# Reworking a Nanobody Against a DUF1203 Domain-Containing Protein

The target is a DUF1203 domain-containing protein from Actinomycetes, and the sequence used here may be one domain of it.

Target sequence: MDVRAVPAEVLAGLRRADDAGRARAAETTEAGGHPLRCCLTRARPGDRIVLLSYAPLLRWAAETGCDPGPYLETGPVFVHAEPCAGHPGGWPAGFHGGHRVLRAYSADGRILGGRIGEPEELPLIAAELLADPANAVLHVRAVEYGCFLHEVRRA

The binder is a nanobody, a single antibody domain that usually grips its target through three loops, CDR1, CDR2 and CDR3. Residues are numbered straight along each chain, not by an antibody scheme.

Starting design: EVQLQASGGGLVQAGGSLRLSCAASGSDFTLAVGAWYRQSPGKERELVAKSALDVTKYADSVKGRFTISNDAAKNTVDLQMNSLKPEDTAVYYCNAEVYLDRGRYTEKVDVWGQGTQVTVSS

In silico complex, binder last:
């Protein structure tokens, strides 16, 4: 499986103007703890971070030529304010602090369903979902707030 | 339709090894998820091992001793059982989730093989 953070080249564009067309101001976090989608780590106290509007299916559409239509979602993601090392691959240790939904999408960007799991269950649930050829990409999302965290794809 | 054929069971002494094989046959299917279950007398059927893509899950009682392997090219789900113990004595069942190509859609089907007896003597 291919567990993906938001790519550095996409982030460079988002830092100039996010998916709502806004330039967002960076801030220094005092407490840390924010889930950072650039590297799939938790912010440390003193990190410079920014909250961006992000639509993951825009990138899927650019890659595949599909039109997600009304399934196109935009929502908040925290990232480092400056470029970082990114995510080296694999399930991010310590990033998922609670249960998540794995939402499945078709190649055309249509929602096909989803499953909820605890952090230790997520790799198997993702593999089971991606074993279905109808599921082209998964979005891992927070449950209570629904925010996008990262993609999972077949390798 | 898809059928599963299990083989490789038998009698073995404690500390020994067995390899169970499960072959899927049929037309126009994709083997997606493979699993082995077992049932001892007086107990409910329990998951032994499951494999989907590059992810495996094992029952705690068999971790480090059993290895599940899924070969999509051969449509097989095998269970290598090492360091066998008398408590591993059970009827073993293979299970698969397969996707059938129905033209306009895929159909998920859950298929079970016949049981194969594994007996581990002390």
């Amino acid at each position: 499986m291919d567990v993906r953070a938001v790519p550095a080249e996409v982030l460079a564009g988002l830092r100039r103007a996010d998916d709502a067309g806004r330039a967002r101001a960076a801030e220094t976090t005092e407490a840390g703890g924010h889930p950072l989608r650039c590297c799939l780590t938790r912010a440390r106290p003193g990190d410079r971070i920014v909250l961006l509007s992000y639509a993951p299916l825009l990138r899927w559409a650019a890659e595949t030529g599909c039109d997600p239509g009304p399934y196109l979602e935009t929502g908040p993601v925290f990232v480092h304010a400056e470029p970082c090392a990114g995510h080296p691959g694999g399930w991010p240790a310590g990033f998922h602090g609670g249960h998540r939904v794995l939402r499945a999408y078709s190649a055309d960007g249509r929602i096909l369903g989803g499953r909820i799991g605890e952090p230790e269950e997520l790799p198997l649930i993702a593999a089971e979902l991606l074993a279905d050829p109808a599921n082209a990409v998964l979005h891992v999302r927070a449950v209570e707030y629904g925010c996008f965290l990262h993609e999972v794809r077949r390798a | 339709e898809v059928q599963l054929q299990a083989s490789g069971g038998g009698l073995v002494q404690a500390g020994g090894s067995l390899r169970l094989s499960c072959a899927a046959s049929g037309s126009d299917f994709t083997l997606a998820v493979g699993a082995w279950y077992r049932q001892s007398p007086g107990k409910e059927r329990e998951l032994v091992a499951k494999s989907a893509l590059d992810v495996t899950k094992y029952a705690d009682s068999v971790k480090g001793r059993f290895t599940i392997s899924n070969d999509a090219a051969k449509n097989t789900v095998d269970l290598q059982m090492n360091s066998l113990k008398p408590e591993d004595t059970a009827v073993y069942y293979c299970n698969a989730e397969v996707y059938l190509d129905r033209g306009r859609y895929t159909e998920k089907v859950d298929v079970w093989g016949q049981g194969t007896q594994v007996t581990v003597s002390s």

In the modelled complex, the starting design sits on a target surface built from helical residues P123, L124, A127, E128, L130 and A131, with loop residues M1, D132, P133 and R154 around them. CDR2 does most of the work. Its K50 lies against L124 and forms a salt bridge with E128, A52 rests on A127 and E128, and L53 covers A127, L130 and A131. The side chain of D54 hydrogen-bonds to the backbone of M1, V55 nestles among P123, L124 and A127, and K57 touches L124. At the edges, A32 of CDR1 meets A131, and Y99 of CDR3 covers D132 and P133.

The structures are computed, not measured, and so is every verdict on binding: each reflects how a structure prediction model rated the interface. Whether any of these designs binds in reality is unknown.

Each trial altered the current lead, meaning the best design up to that point. The first lead was the starting design.

## 1. Trial 1: L53→N/D54→F

Two neighboring CDR2 residues of the binder were swapped together, L53→N and D54→F. The pair came out far behind the current lead in the prediction, so the starting design stayed in place. L53 had covered A127, L130 and A131, while D54 had hydrogen-bonded to the backbone of M1. With both changed, the model found no placement it could trust, so there are no new contacts to read. A likely reason is that polar asparagine suits a nonpolar patch poorly and phenylalanine cannot replace aspartate's hydrogen bond, but the trial cannot divide the blame.

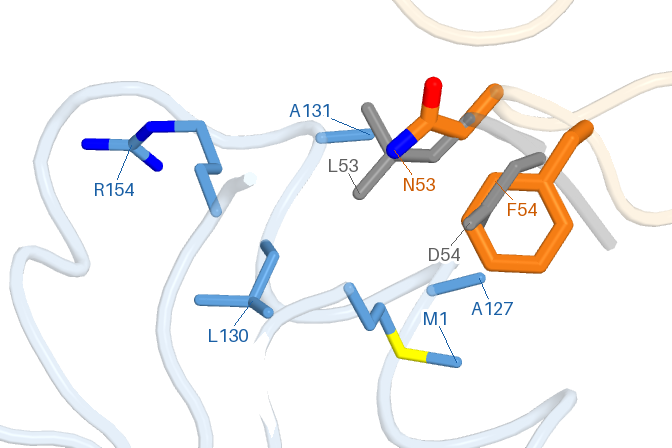
Close-up of L53→N/D54→F with target residues M1, A127, L130, A131 and R154; the old side chains are gray, the new ones orange and the target's residues blue. These views use one predicted model apiece and draw its polar contacts as dashes; the description keeps to bonds found in a majority of the models.

## 2. Trial 2: E97→V

The swap E97→V fell near the start of CDR3. It came out ahead in the prediction and became the current lead. Neither the glutamate nor the valine had a steady contact with the target, so the contacts do not explain the gain. The swap did remove a negative charge from a binder facing the acidic residues E128 and D132, which may have helped. In the new lead, Y99 also reached A131, alongside D132 and P133.

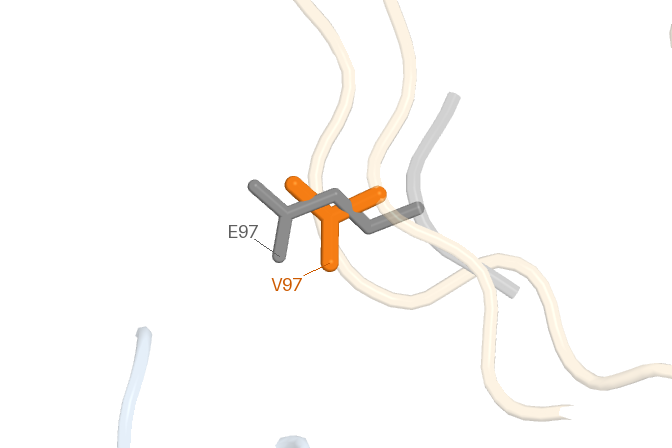
Close-up of E97→V, with no target residue close enough to be drawn.

## 3. Trial 3: L53→M/Y99→E

This trial joined a CDR2 swap, L53→M, to a CDR3 swap, Y99→E. The double swap ranked far lower than the current lead, which was kept. In that lead, L53 lay on A127 and L130, and Y99 covered A131, D132 and P133. Afterward the binder had no reliable predicted position. Glutamate beside the target's D132 would put two negative charges near each other, a plausible source of trouble, though the part played by methionine cannot be separated out.

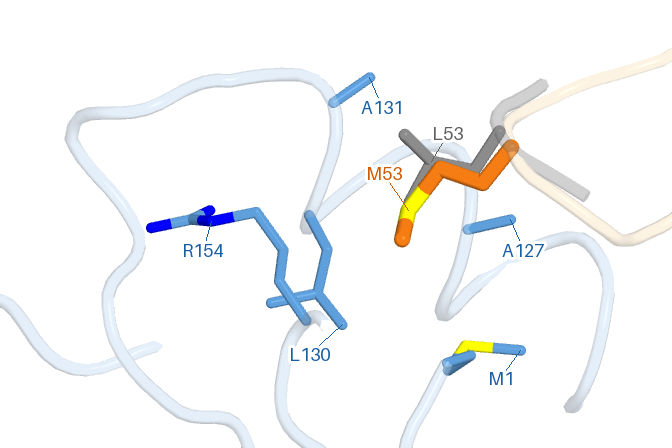
Close-up of L53→M with target residues M1, A127, L130, A131 and R154.

## 4. Trial 4: A52→W

In the middle of CDR2, A52→W exchanged one of the smallest side chains for the largest. The swap was predicted to weaken binding severely, and the current lead did not change. A52 had rested on A127 and E128 of the target. With tryptophan there, the model no longer settled on a dependable pose. The simplest inference is that the space beside A127 and E128 is too tight for so large a side chain.

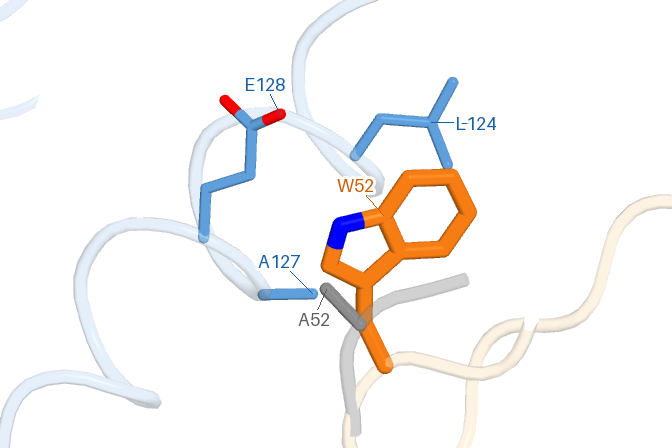
Close-up of A52→W with target residues L124, A127 and E128.

## 5. Trial 5: A32→G

The CDR1 swap A32→G removed a single methyl group. It was predicted to strengthen binding, and the glycine version became the current lead. A32 had rested on the target's A131, whereas G32 only grazed it. The binder therefore ranked higher with less contact at this point, and the listed contacts do not say why.

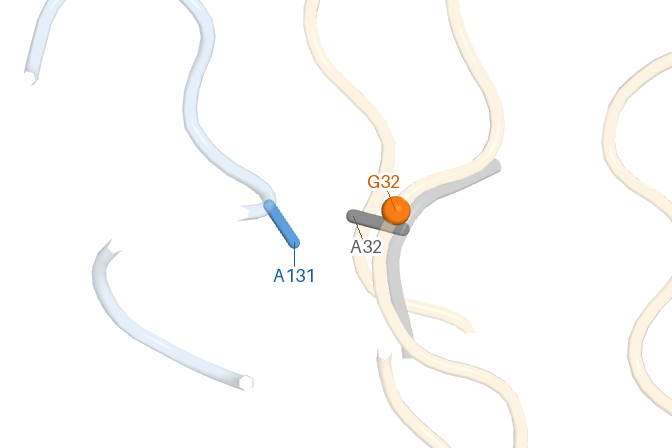
Close-up of A32→G with target residue A131.

## 6. Trial 6: Y99→L

In CDR3, Y99→L replaced an aromatic side chain with a smaller, greasy one. The result ranked lower than the current lead, which carried on unchanged. Y99 had covered A131, D132 and P133; L99 kept only D132. The binder's L53 picked up A131, but this did not make up the difference. Leucine probably falls short because it lacks tyrosine's size and its aromatic ring.

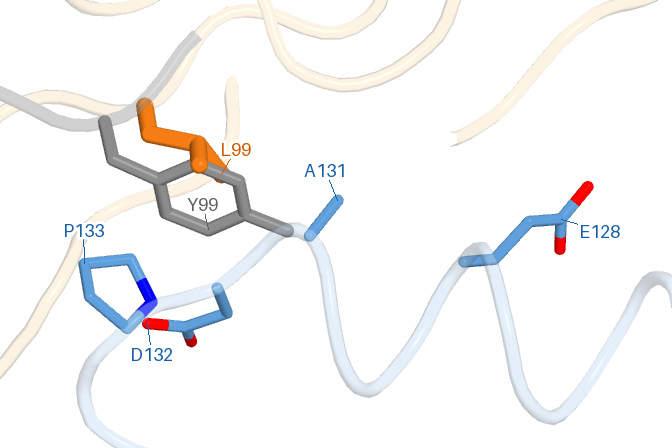
Close-up of Y99→L with target residues E128, A131, D132 and P133.

## 7. Trial 7: Y99→N

The same CDR3 position was then given a small polar side chain, Y99→N. Again the variant came out behind in the prediction, and the current lead stood. The asparagine side chain hydrogen-bonded to the backbone of A131 and still touched P133, but the broad cover that Y99 gave A131, D132 and P133 was reduced. One new hydrogen bond apparently did not repay the loss of the large ring.

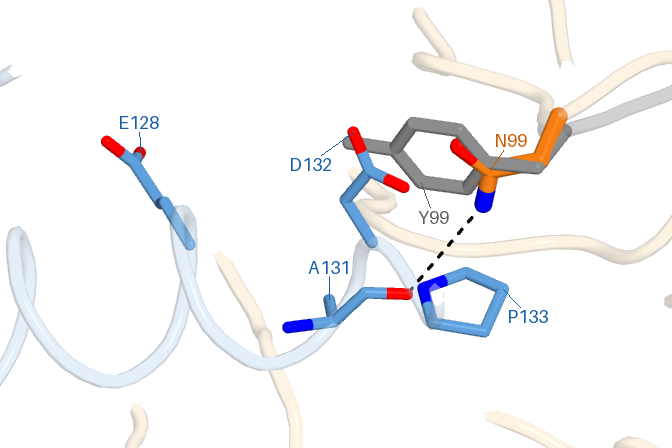
Close-up of Y99→N with target residues E128, A131, D132 and P133.

## 8. Trial 8: Y99→R

Y99→R brought a long, positively charged side chain to the spot. This swap too was predicted to weaken binding, leaving the current lead as it was. R99 held on to D132 and P133 and even formed a salt bridge with D132, while the binder's L53 gained A131. What disappeared was Y99's own contact with A131, along with its aromatic ring. Opposite charges alone seem not to have been enough here.

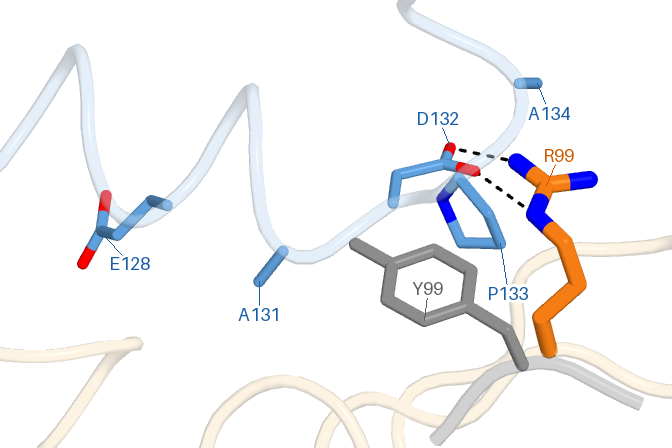
Close-up of Y99→R with target residues E128, A131, D132, P133 and A134.

## 9. Trial 9: K50→I/Y99→H

A CDR2 swap, K50→I, was paired with a CDR3 swap, Y99→H. The pair finished about level with the current lead, and was not carried forward. I50 kept the contact with L124 but lost lysine's salt bridge with E128. H99 stayed on D132 and P133 and let go of A131, which the binder's L53 picked up. Histidine, like tyrosine, is aromatic, which may be why it was tolerated, but the two swaps could also have offset each other.

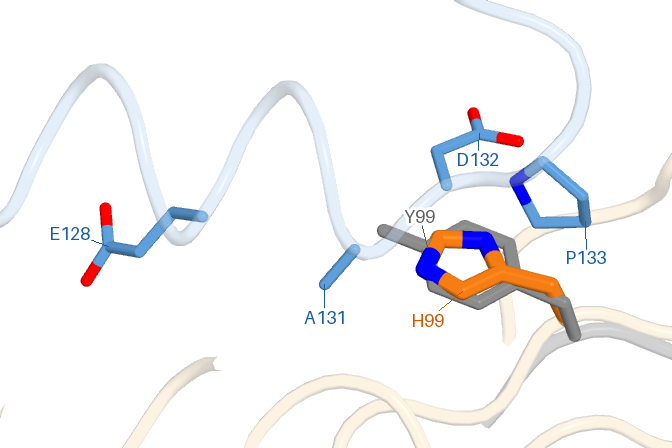
Close-up of Y99→H with target residues E128, A131, D132 and P133.

## 10. Trial 10: V55→F

V55→F enlarged a nonpolar side chain in CDR2. It ranked below the current lead, which was retained. V55 had touched P123, L124 and A127. F55 kept P123 and A127 and reached M1, but gave up L124, and a new contact between the binder's L53 and A131 did not rescue the design. Phenylalanine is still greasy, so its extra bulk is the likelier problem.

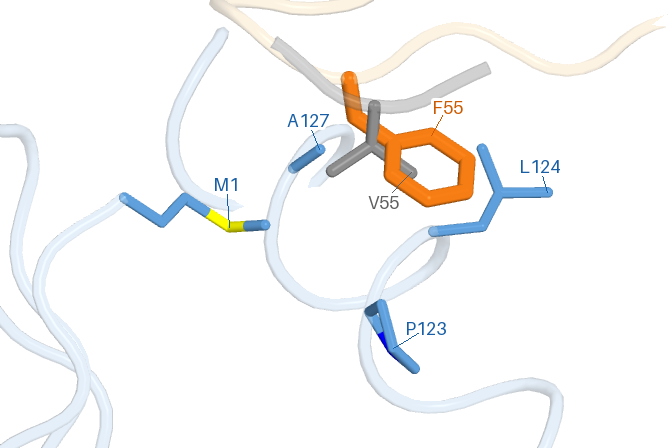
Close-up of V55→F with target residues M1, P123, L124 and A127.

## 11. Trial 11: T106→N

Late in CDR3, T106→N changed one polar side chain for another. The prediction put it on a par with the current lead, so it was not adopted. T106 had only skimmed D132, P133 and A134, while N106 formed a hydrogen bond to D132. Elsewhere on the binder, T30 gained P133 and L53 gained A131. These extra contacts brought no predicted benefit, and the contacts alone do not show why.

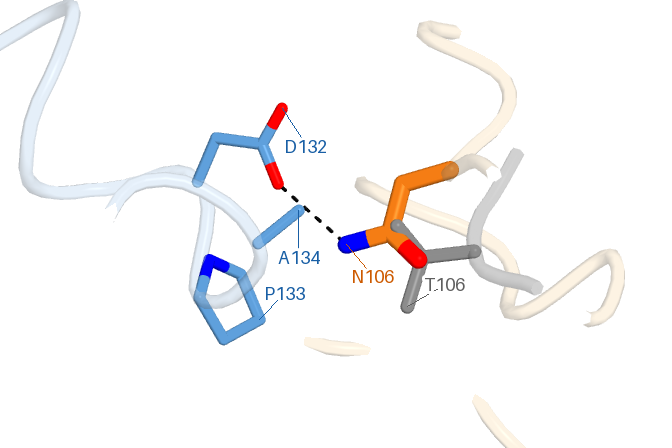
Close-up of T106→N with target residues D132, P133 and A134.

## 12. Trial 12: A52→L

A52→L returned to the center of CDR2 with a mid-sized nonpolar side chain. It came out far behind in the prediction, and the current lead remained. The alanine's contacts with A127 and E128 could not be compared with new ones, because no trustworthy pose emerged. Since leucine is much smaller than tryptophan and fared no better than a large loss, the room at this position looks limited indeed.

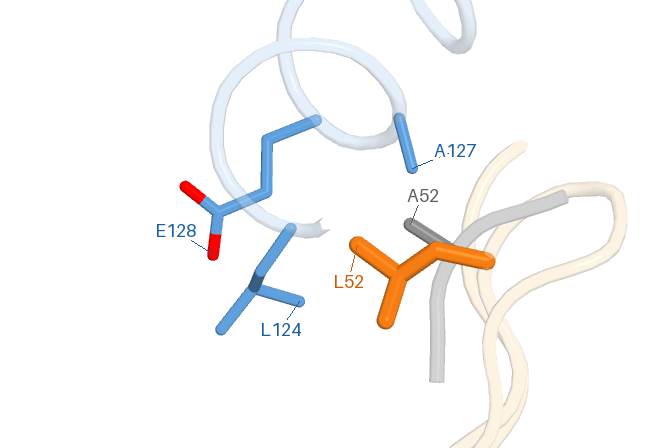
Close-up of A52→L with target residues L124, A127 and E128.

## 13. Trial 13: G32→P/G34→V

Two CDR1 glycines were swapped at once, G32→P and G34→V. The outcome was roughly even with the current lead, which was kept. P32 made a firmer contact with A131 than G32 had, and the binder's L53 gained A131 as well, but V33 lost its contact with E128. Position 34 had no steady target contact before or after. Gains and losses may simply have canceled.

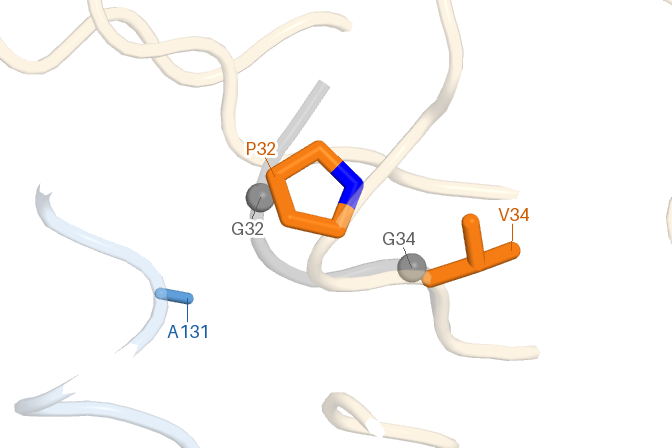
Close-up of G32→P/G34→V with target residue A131.

## 14. Trial 14: V55→D

V55→D placed a negative charge where valine had been in CDR2. Binding was predicted to weaken greatly, and the current lead was untouched. D55 still lay against P123, L124 and A127, so the listed contacts at this position did not change. Around it, however, K50 lost L124 and D54 lost its hydrogen bond to the backbone of M1. A charged side chain pressed against nonpolar neighbors is a likely cause.

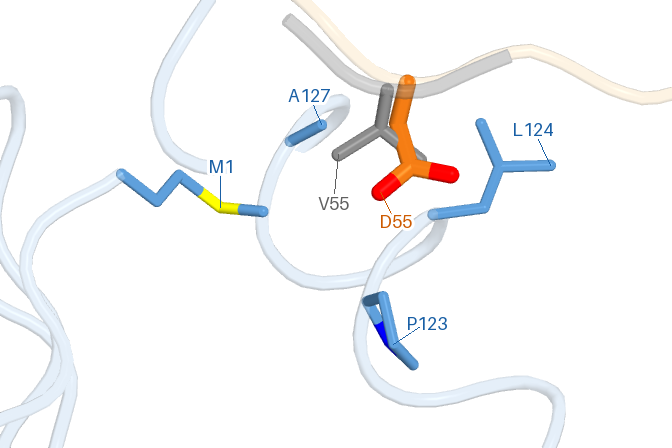
Close-up of V55→D with target residues M1, P123, L124 and A127.

## 15. Trial 15: G32→R/Y99→L

Here G32→R in CDR1 was combined with Y99→L in CDR3. The combination ranked far below the current lead, which stayed. R32 lay on A131, L99 kept only P133, and the binder's V33 lost E128 while L53 gained A131. Y99→L alone, tested on this same lead, had cost less, so arginine at 32 probably added to the harm, even though it made more contact than glycine.

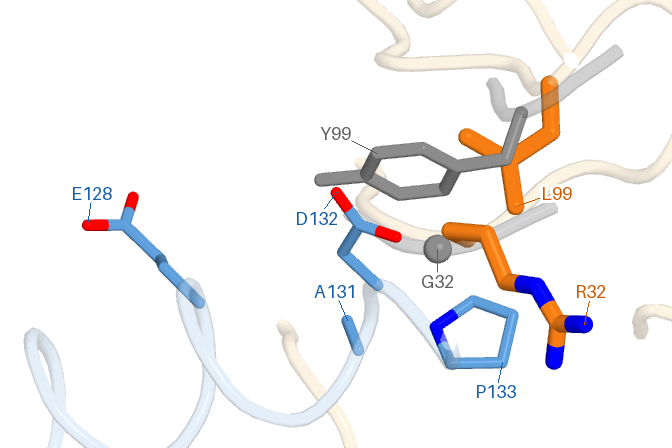
Close-up of G32→R/Y99→L with target residues E128, A131, D132 and P133.

## 16. Trial 16: K57→V/T106→I

This trial put a nonpolar side chain at two places, K57→V in CDR2 and T106→I in CDR3. Together they were predicted to strengthen binding, and the double variant became the current lead. V57 kept lysine's contact with L124, and I106 merely brushed P133. A greasy valine does suit a greasy leucine, but the trial cannot show which swap earned the gain.

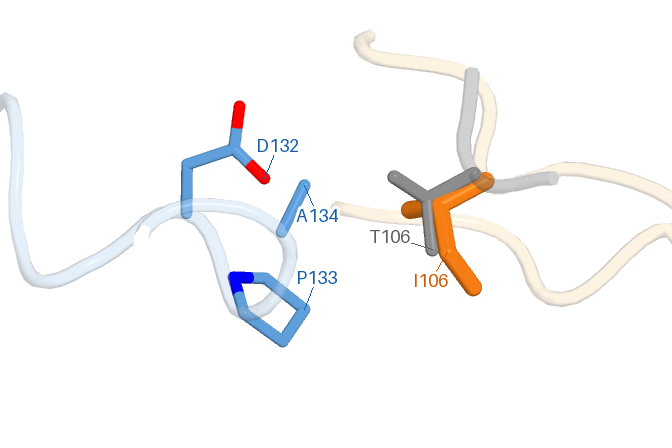
Close-up of T106→I with target residues D132, P133 and A134.

## 17. Trial 17: D28→N/T56→S

D28→N in CDR1 and T56→S in CDR2 were both mild changes in side chain. The pair was predicted to bind about as well as the current lead, and was not taken up. None of the four residues involved, old or new, had a steady contact with the target, which fits the lack of a clear effect.

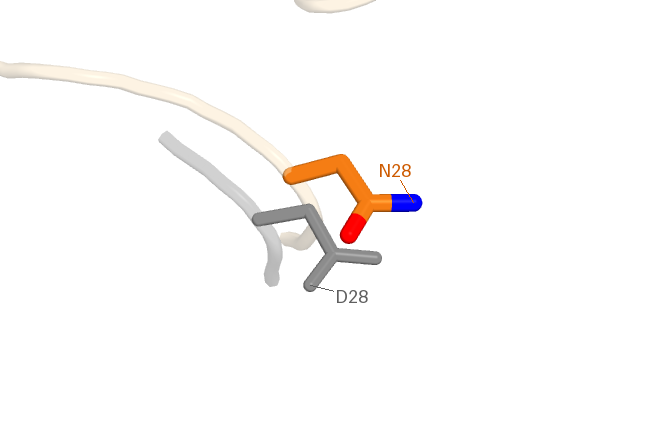
Close-up of D28→N, with no target residue close enough to be drawn.

## The overall best design

The best design was the lead from Trial 16, which carries A32→G, K57→V, E97→V and T106→I. It ranked far higher than the starting design, and its interface was predicted with confidence.

Final design: EVQLQASGGGLVQAGGSLRLSCAASGSDFTLGVGAWYRQSPGKERELVAKSALDVTVYADSVKGRFTISNDAAKNTVDLQMNSLKPEDTAVYYCNAVVYLDRGRYIEKVDVWGQGTQVTVSS

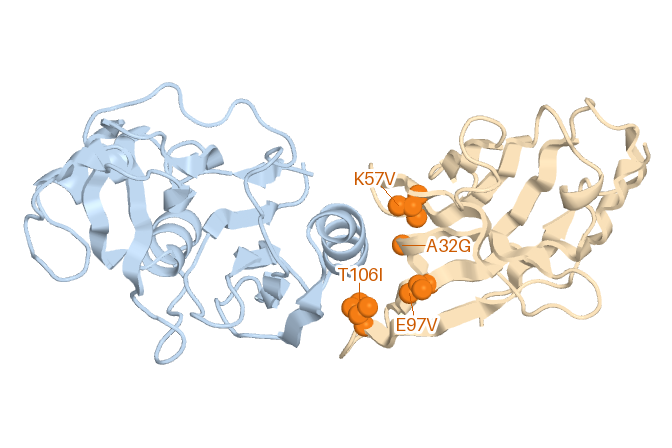
The whole final complex, with the target pale blue, the binder pale orange and the side chains that differ from the start shown as orange spheres.

## What this target wants from a binder

The predictions favor a compact, mostly nonpolar CDR2 laid over the target's P123, L124, A127 and L130. Position 52 should stay small, since both larger side chains tried there did great predicted harm. Position 55 wants a modest nonpolar side chain: phenylalanine cost something, and aspartate much more. Valine at 57 keeps the contact with L124, though its benefit was seen only together with T106→I.

Position 99 in CDR3 is best left as tyrosine, covering A131, D132 and P133. Leucine, asparagine and arginine all ranked lower, the last despite its salt bridge with D132. Histidine held level, but only alongside K50→I. That same pairing leaves open how much the salt bridge between K50 and E128 matters.

L53 and D54 look worth keeping for their contacts with A127 and L130 and with the backbone of M1, but both were changed only in combinations, so their separate value is unproven. In CDR1, glycine at 32 is favored over alanine, and arginine there looks unwise.

The broader lesson is that more contact did not reliably mean a better prediction. Added hydrogen bonds and salt bridges failed to lift a design, while E97→V helped without touching the target. On this surface, the predictions favor a close fit and matched polarity, and advise against bulk at 52 or charge at 55.